The target is an acetyltransferase of the GNAT family from Bacillales. Its binding site is a stretch of β-strands rich in tyrosine, bordered by loops and by a helical surface with both charged and nonpolar side chains.

Target sequence: MEIYFSPEIINPESQILNVVDQNQKAVGYLAIIFTEKKAYVYGHLEDEGVREDFKDLITPYLQGIAKSKTNLELYSYIATGGKN

The binder is an antibody Fv, starting from: VH: QVQLVQSGAEVKKPGASVKVSCKASGYTSTLAITEWVRQAPRQGLEWMGEIAILFGKARLNQKFKDRVTMTRDTSTSTVYMELSSLRSEDTAVYYCARLEILERSYYWGQGTLVTVSS VL: DIVMTQTPLSLSVTPGQPASISCRSSQSLDDDIFITRFYWYLHKPGQPPQLLIYEVSNRDSGVPDRFSGSGSGTDFTLKISRVEAEDVGVYYCMQRTYYPHTFGGGTKVEIK

Folding the sequences together gives this model.
């Protein structure tokens, strides 16, 4: 499954992103909150299959952010599964 | 720093519904998740579902999906859990628990006893 | 659903002696870049569950340093270096990585 970020809010200190498939169907969402030394990622993913695709999407995204900020600690609260 | 106060105990007949409230006070944020956990007599803890406050979206345990609704009212900092088609097995203490994401802290309500008896 | 299996089911401990509780998950709770959302709770009758350990090994605020958590993958442990009277209750492990979030079956700790 191909998935993409669909930004809802992008600010220097916070981002809210939908996770969508190739048909623009929402399969998850996340918020990223930056403090001076920390990044908090909070998100929900539709099921287990989406979780692996999400890792391939978010890993290079976070690596890009980490390169722009030194000493950044990453805290992630990603939960997987369930439909609603 | 955050306190959760739940609505009072309820006695219900089988087939009825119950709606339990969970009001947060103190320093709260919209970057929070409120979940519901219950414990039936002489049973363990059971997770029922959660609602993300910022998004207003719930994720429910499939065991309860057709019978549980979770909603929030940001203006009153209150979350609601409604359980329908009650059975005697639903007799339990129902707890709300709130994660404040930036604090990495869980706060718990005092619990609400729901008794289902004919 | 992730099954969380606790051992032992109960403990009877002489005050001042150590206690150890194990929790095994039916699949790995670890992730490369994400925190491991694994928790220990103490539940006493008439009170809400009390968070002891968050994210595997961090003590919650106000929790005495005689409590420690450790583990990775599928195997997690709570240790109490010296059991005291206020430590009596049922201990639960919990994971919040996968929906539905699940608890272990509980370990009852009593004082001899």
């Amino acid at each position: 499954m191909e998935i993409y970020f669909s930004p809802e809010i992008i600010n220097p200190e916070s981002q809210i992103l939908n996770v969508v498939d190739q048909n623009q169907k929402a399969v998850g969402y996340l918020a990223i909150i930056f403090t001076e030394k920390k990044a908090y990622v909070y998100g929900h993913l539709e099921d287990e299959g989406v979780r692996e695709d999400f890792k391939d999407l978010i890993t290079p995204y976070l690596q890009g952010i980490a390169k722009s900020k030194t000493n950044l600690e990453l805290y992630s609260y990603i939960a997987t599964g369930g439909k609603n | 720093q955050v306190q959760l106060v739940q609505s009072g105990a309820e006695v219900k007949k089988p087939g009825a519904s119950v709606k339990v409230s969970c009001k947060a006070s103190g320093y709260t944020s919209t970057l929070a998740i409120t979940e519901w956990v219950r414990q039936a007599p002489r049973q363990g803890l059971e997770w029922m579902g959660e609602i993300a406050i910022l998004f207003g979206k719930a994720r429910l345990n499939q065991k309860f999906k057709d019978r549980v609704t979770m909603t929030r009212d940001t203006s009153t900092s209150t979350v609601y859990m409604e359980l329908s088609s009650l059975r005697s097995e639903d007799t339990a203490v129902y707890y709300c628990a709130r994660l404040e994401i930036l604090e990495r802290s869980y706060y718990w309500g005092q619990g609400t006893l729901v008794t289902v008896s004919s | 659903d992730i099954v969380m299996t606790q051992t032992p089911l109960s403990l009877s401990v002489t005050p001042g002696q150590p206690a150890s509780i194990s929790c095994r998950s039916s699949q790995s709770l670890d992730d490369d870049i994400f925190i491991t959302r694994f928790y220990w709770y103490l539940h006493k009758p008439g009170q809400p569950p009390q968070l002891l350990i968050y994210e595997v090994s961090n003590r919650d605020s106000g929790v005495p340093d005689r409590f420690s958590g450790s583990g990775s993958g599928t195997d997690f442990t709570l240790k109490i270096s010296r059991v005291e009277a206020e430590d009596v209750g049922v201990y639960y492990c919990m994971q919040r990585t996968y929906y539905p979030h699940t608890f272990g079956g509980g370990t009852k700790v009593e004082i001899k």

All structures and binding effects described here are computed predictions, and none is measured. Binder residues are marked heavy or light and numbered sequentially along each chain. Each design is compared with the parent sequence, the best one so far.

## Design 1: light E55M

Light E55M is predicted to be harmful. The glutamate hydrogen-bonds to target Y77, and with methionine no reliable complex is modelled. A thioether is probably a weak substitute for a carboxylate beside the tyrosine hydroxyl.

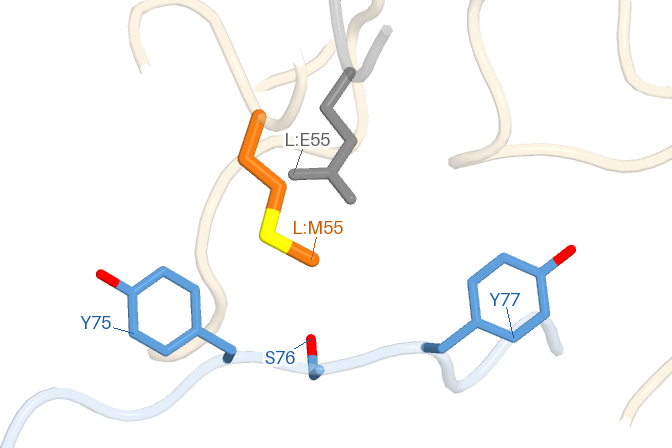
Light E55M is shown near target Y75, S76 and Y77, with the old side chain gray, the new one orange and target residues blue. In every panel, a dashed line is a polar contact in that particular model; the description keeps to bonds found in a majority of the models.

## Design 2: heavy A58T

Heavy A58T gives a poorer predicted binder. Alanine hydrogen-bonds to target N84 through its backbone, whereas the variant's placement is uncertain. Threonine has the same backbone groups, so its branched side chain may disturb the local conformation.

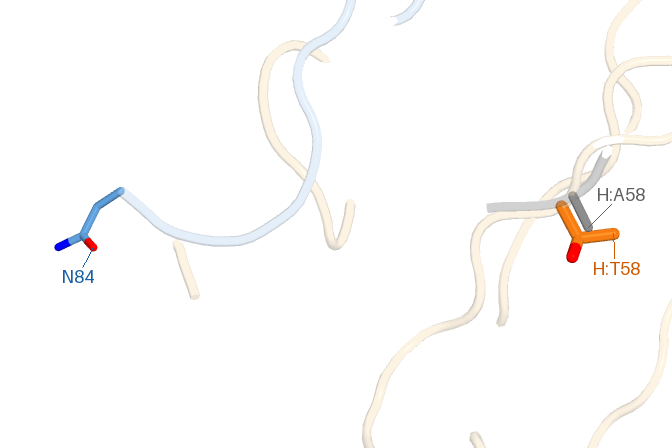
Heavy A58T is shown with target N84.

## Design 3: light R96K

Light R96K is predicted to be harmful. Arginine only grazes target A79, yet lysine, with the same charge, leaves the binding mode unresolved. So slight a contact does not explain the loss.

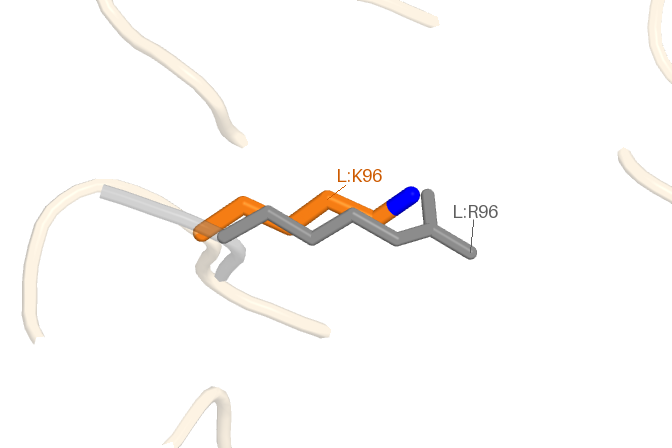
Light R96K is overlaid on the parent's pose, with no target residue close enough to draw.

## Design 4: heavy L102M

Heavy L102M yields a better predicted binder and becomes the parent sequence. Leucine rests against target Y40. Methionine keeps that contact, reaches target I33 and adds a backbone hydrogen bond to target Y40, although heavy R104 loses its packing against that ring. The longer, unbranched side chain appears better able to span the two strand residues.

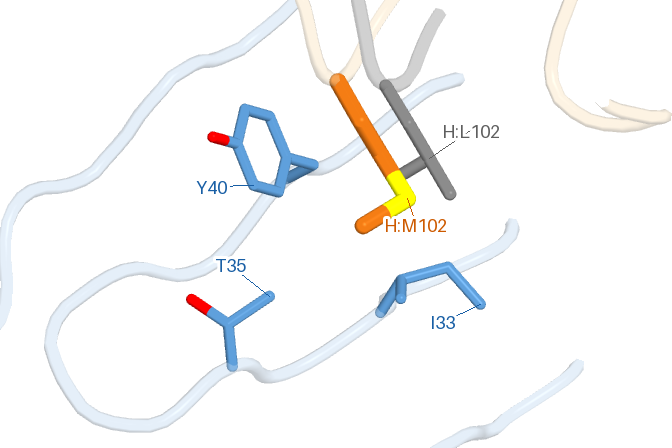
Heavy L102M is shown with target I33, T35 and Y40.

## Design 5: heavy R104M and light Y99F

Together, heavy R104M and light Y99F are predicted to be very harmful. The arginine lies against target Y75 and hydrogen-bonds to it. The tyrosine contacts target H44, A79 and G81 and pairs its backbone with target T80. Both changes remove polar groups, and no dependable complex emerges, but their effects cannot be separated.

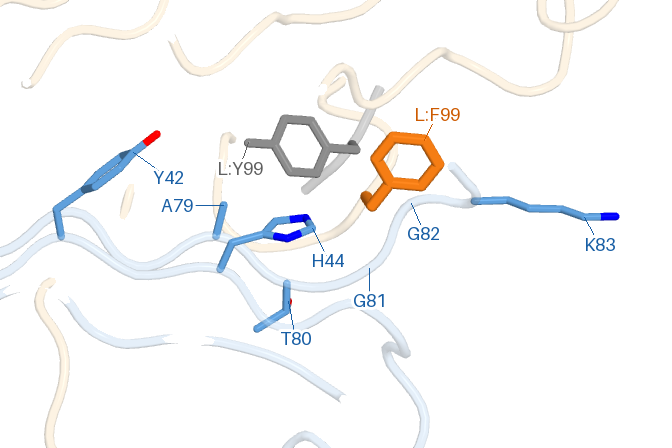
Light Y99F is shown with target Y42, H44 and A79 through K83.

## Design 6: light F34Y and I35N

Light F34Y with light I35N makes a much poorer predicted binder. The phenylalanine nestles among target F54, I58 and S76, and the isoleucine meets target Y75. The variant cannot be placed reliably. Added polarity may be costly in these largely nonpolar contacts, though either change could be responsible.

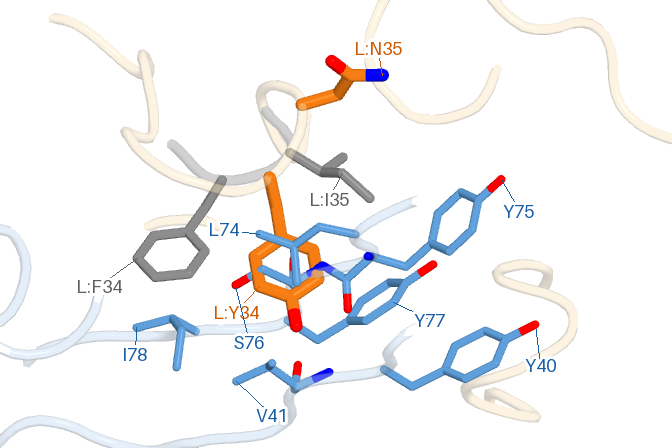
Light F34Y and I35N are overlaid on the parent's pose near target Y40, V41 and L74 through I78.

## Design 7: light I33T and R96Q

Combining light I33T and light R96Q is predicted to be strongly harmful. In the parent sequence, the isoleucine leans on target K55 and the arginine brushes target A79. The variant gives up both nonpolar surface and a positive charge, and its uncertain structure does not show which matters more.

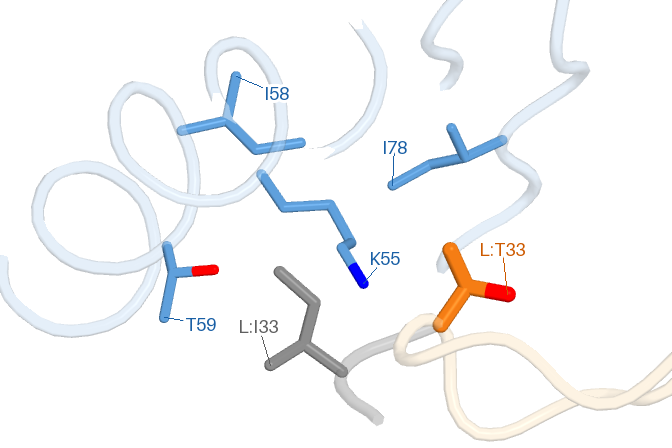
Light I33T is shown with target K55, I58, T59 and I78.

## Design 8: light Y99G

Light Y99G produces a poorer predicted binder. Packing against target H44, A79 and G81 disappears, and glycine only skims target E48 and T80. Light positions 97 and 99 both lose their backbone hydrogen bonds to target T80, while light I35 gains one to target S76. The ring may help hold the two backbones in register.

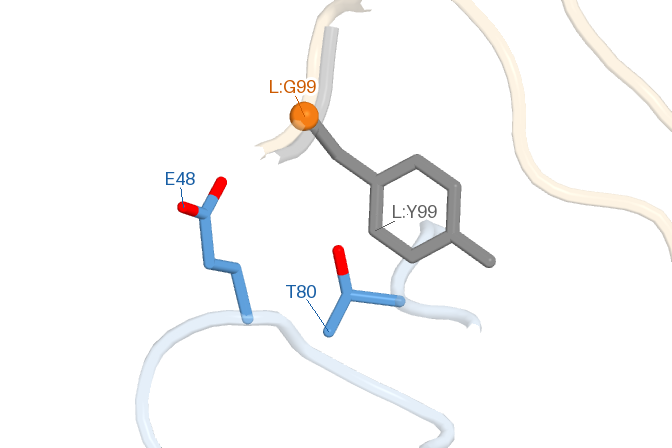
Light Y99G is shown near target E48 and T80, with the parent overlaid on the new pose.

## Design 9: heavy R104I

Heavy R104I is predicted to be very harmful. Arginine offers target Y75 both packing and a hydrogen bond, while the isoleucine variant finds no convincing fit. Design 5 also puts a nonpolar residue here, and both results are consistent with a need for reach and a polar tip.

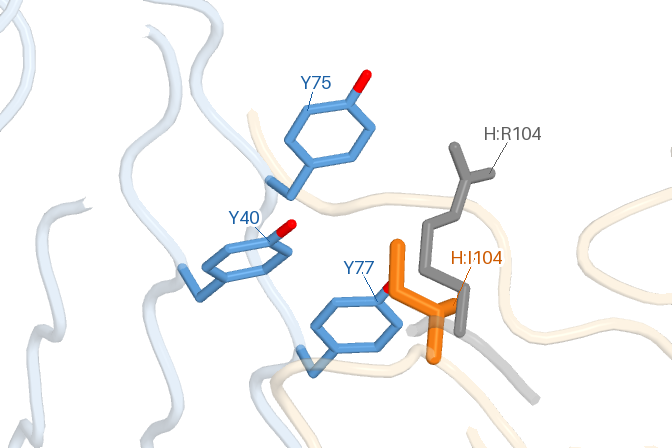
Heavy R104I is shown with target Y40, Y75 and Y77.

## Design 10: light I33L

Light I33L is predicted to be harmless, but brings no clear gain and is not kept. Both isomers rest against target K55, suggesting that this contact tolerates a different branching pattern.

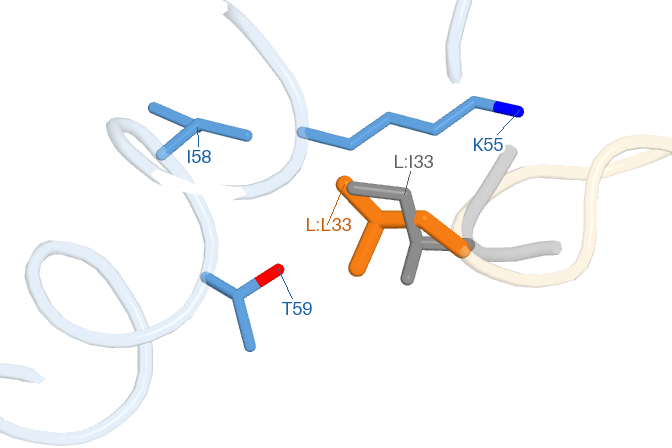
Light I33L is shown with target K55, I58 and T59.

## Design 11: heavy M102P

Heavy M102P gives a far poorer predicted binder. Methionine contacts target I33 and Y40 and hydrogen-bonds to the latter through its backbone. Proline, which yields no trustworthy complex, is shorter, lacks an amide hydrogen and restricts the loop, any of which could spoil the fit.

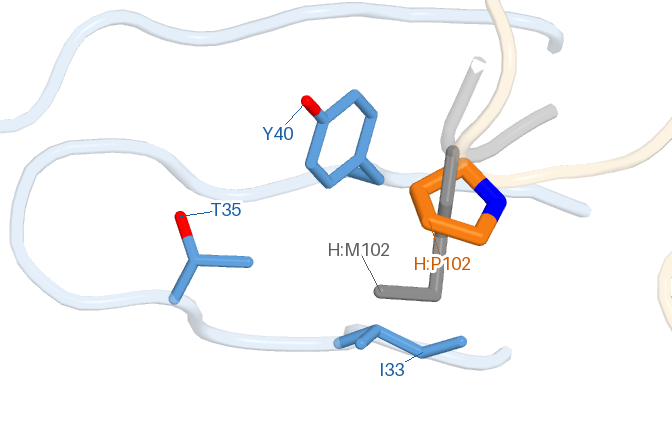
Heavy M102P is shown with target I33, T35 and Y40.

## Design 12: light R37G

Light R37G is predicted to be highly harmful. Arginine lies against target Y77, and with glycine the binding mode is uncertain. Removing the side chain presumably uncovers the ring and may loosen the binder's loop.

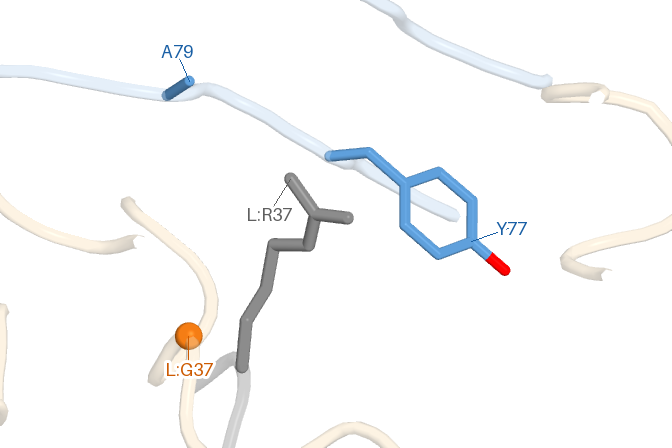
Light R37G is shown with target Y77 and A79.

## Design 13: light Y39R

With light Y39R, the antibody is a much poorer predicted binder. The tyrosine makes only glancing contact with target Y77, too little to explain why the variant has no well-defined placement. The ring may instead support the antibody's own structure.

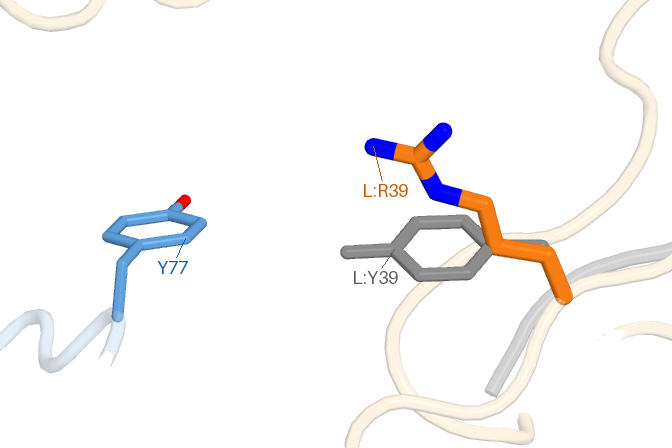
Light Y39R is overlaid on the parent's pose beside target Y77.

## Design 14: heavy Y106Q and light E55N

Heavy Y106Q and light E55N are jointly predicted to be very harmful. The tyrosine has no lasting target contact, while the glutamate hydrogen-bonds to target Y77. The new contacts cannot be assigned reliably. Design 1 casts suspicion on losing the glutamate, but neither change is isolated here.

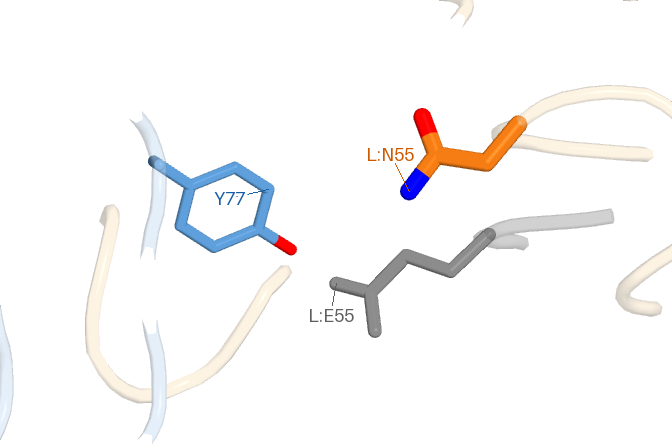
Light E55N is shown with target Y77.

## Design 15: light R37L

Light R37L makes a far better predicted binder and joins heavy L102M in the parent sequence. Leucine lies against target Y77 as arginine does, and light I35 gains a backbone hydrogen bond to target S76. Taken with the glycine result, this suggests that the position benefits from nonpolar bulk without a charge to bury.

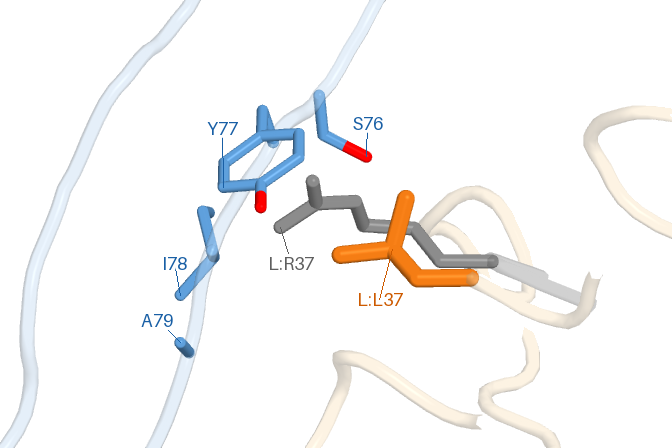
Light R37L is shown with target S76, Y77, I78 and A79.

## Design 16: light Y98N

Light Y98N is predicted to be strongly harmful. Tyrosine hydrogen-bonds to target E48 and packs against target E48 and T80. Asparagine hydrogen-bonds to both but loses the packing, so polar contacts apparently cannot replace the ring.

Elsewhere, heavy L99 loses contact with target Y77, and light I35 loses its bond to target S76. New contacts from heavy L54 to target I16, and from heavy R104 to target Y40 and Y77, do not compensate.

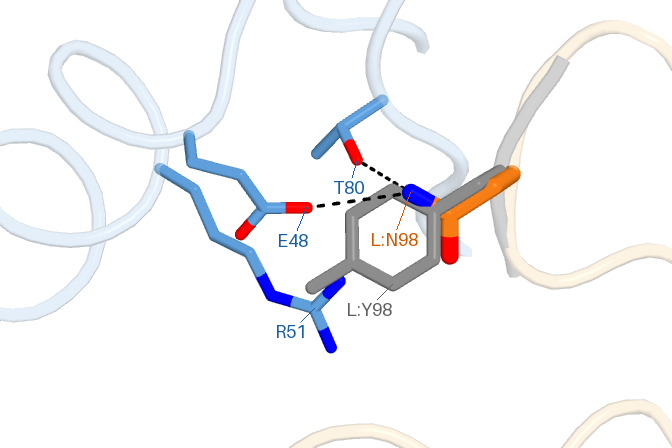
Light Y98N is shown with target E48, R51 and T80.

## Design 17: heavy A52S and Y106I

Heavy A52S with heavy Y106I is predicted to be helpful, and both are kept. Alanine's packing against target Y42 gives way to a hydrogen bond from serine. At heavy position 106, tyrosine brushes target Y77, whereas isoleucine makes no persistent contact.

Heavy L31 also meets target Y42, heavy F55 trades target I16 for L30, and light Q27 gains a hydrogen bond to target E48. Serine's small hydroxyl plausibly suits the neighboring tyrosine, but the gain belongs to the pair of changes.

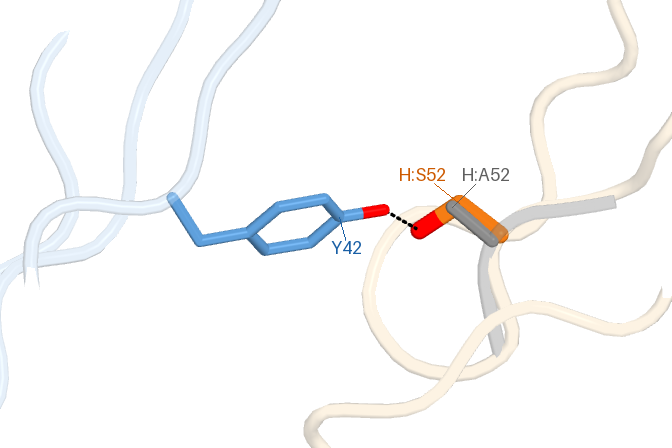
Heavy A52S is shown with target Y42.

## What the predictions favor

Design 17 is the best overall and a far better predicted binder than the start. It carries heavy A52S, L102M and Y106I, and light R37L.

Final sequence: VH: QVQLVQSGAEVKKPGASVKVSCKASGYTSTLAITEWVRQAPRQGLEWMGEISILFGKARLNQKFKDRVTMTRDTSTSTVYMELSSLRSEDTAVYYCARLEIMERSIYWGQGTLVTVSS VL: DIVMTQTPLSLSVTPGQPASISCRSSQSLDDDIFITLFYWYLHKPGQPPQLLIYEVSNRDSGVPDRFSGSGSGTDFTLKISRVEAEDVGVYYCMQRTYYPHTFGGGTKVEIK

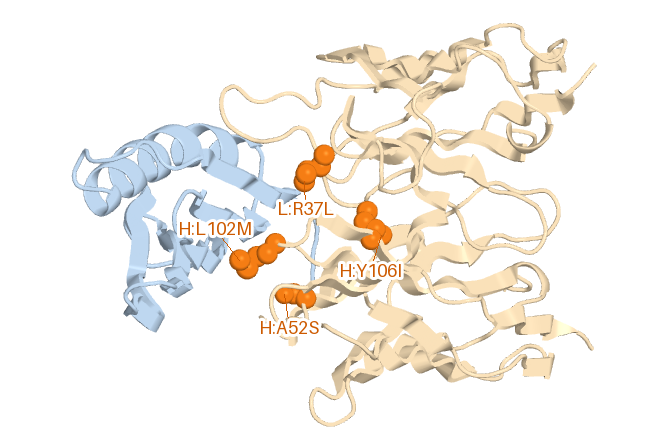
The final complex shows the target in pale blue and the binder in pale orange, with side chains that differ from the start as orange spheres.

The predictions favor covering the target's strand tyrosines with nonpolar side chains: light L37 on target Y77, heavy M102 across target I33 and Y40, and heavy I33 and I101 against target Y42 and Y77. Polar partners accompany this packing. In the final model, heavy S52 hydrogen-bonds to target Y42, and light E55 now bonds to target Y75. Heavy R104 also lies against target Y75 and appears worth keeping, despite the nearby like charge of target K38.

Around the strands, the models favor aromatic rings: light F34 against target F54 and I58, light Y98 against target E48 and T80, and light Y99 against target H44, A79 and G81. Backbone pairing with target T80 and salt bridges from light D31 to target R51 and K55 add polar anchors.

The predictions argue against shrinking light Y98 or Y99, placing glycine at light 37 or proline at heavy 102, and making light E55 or heavy R104 nonpolar. They also urge caution at heavy A58, light Y39 and light R96, where the changes tried cost predicted binding even though the original side chains have little contact with the target.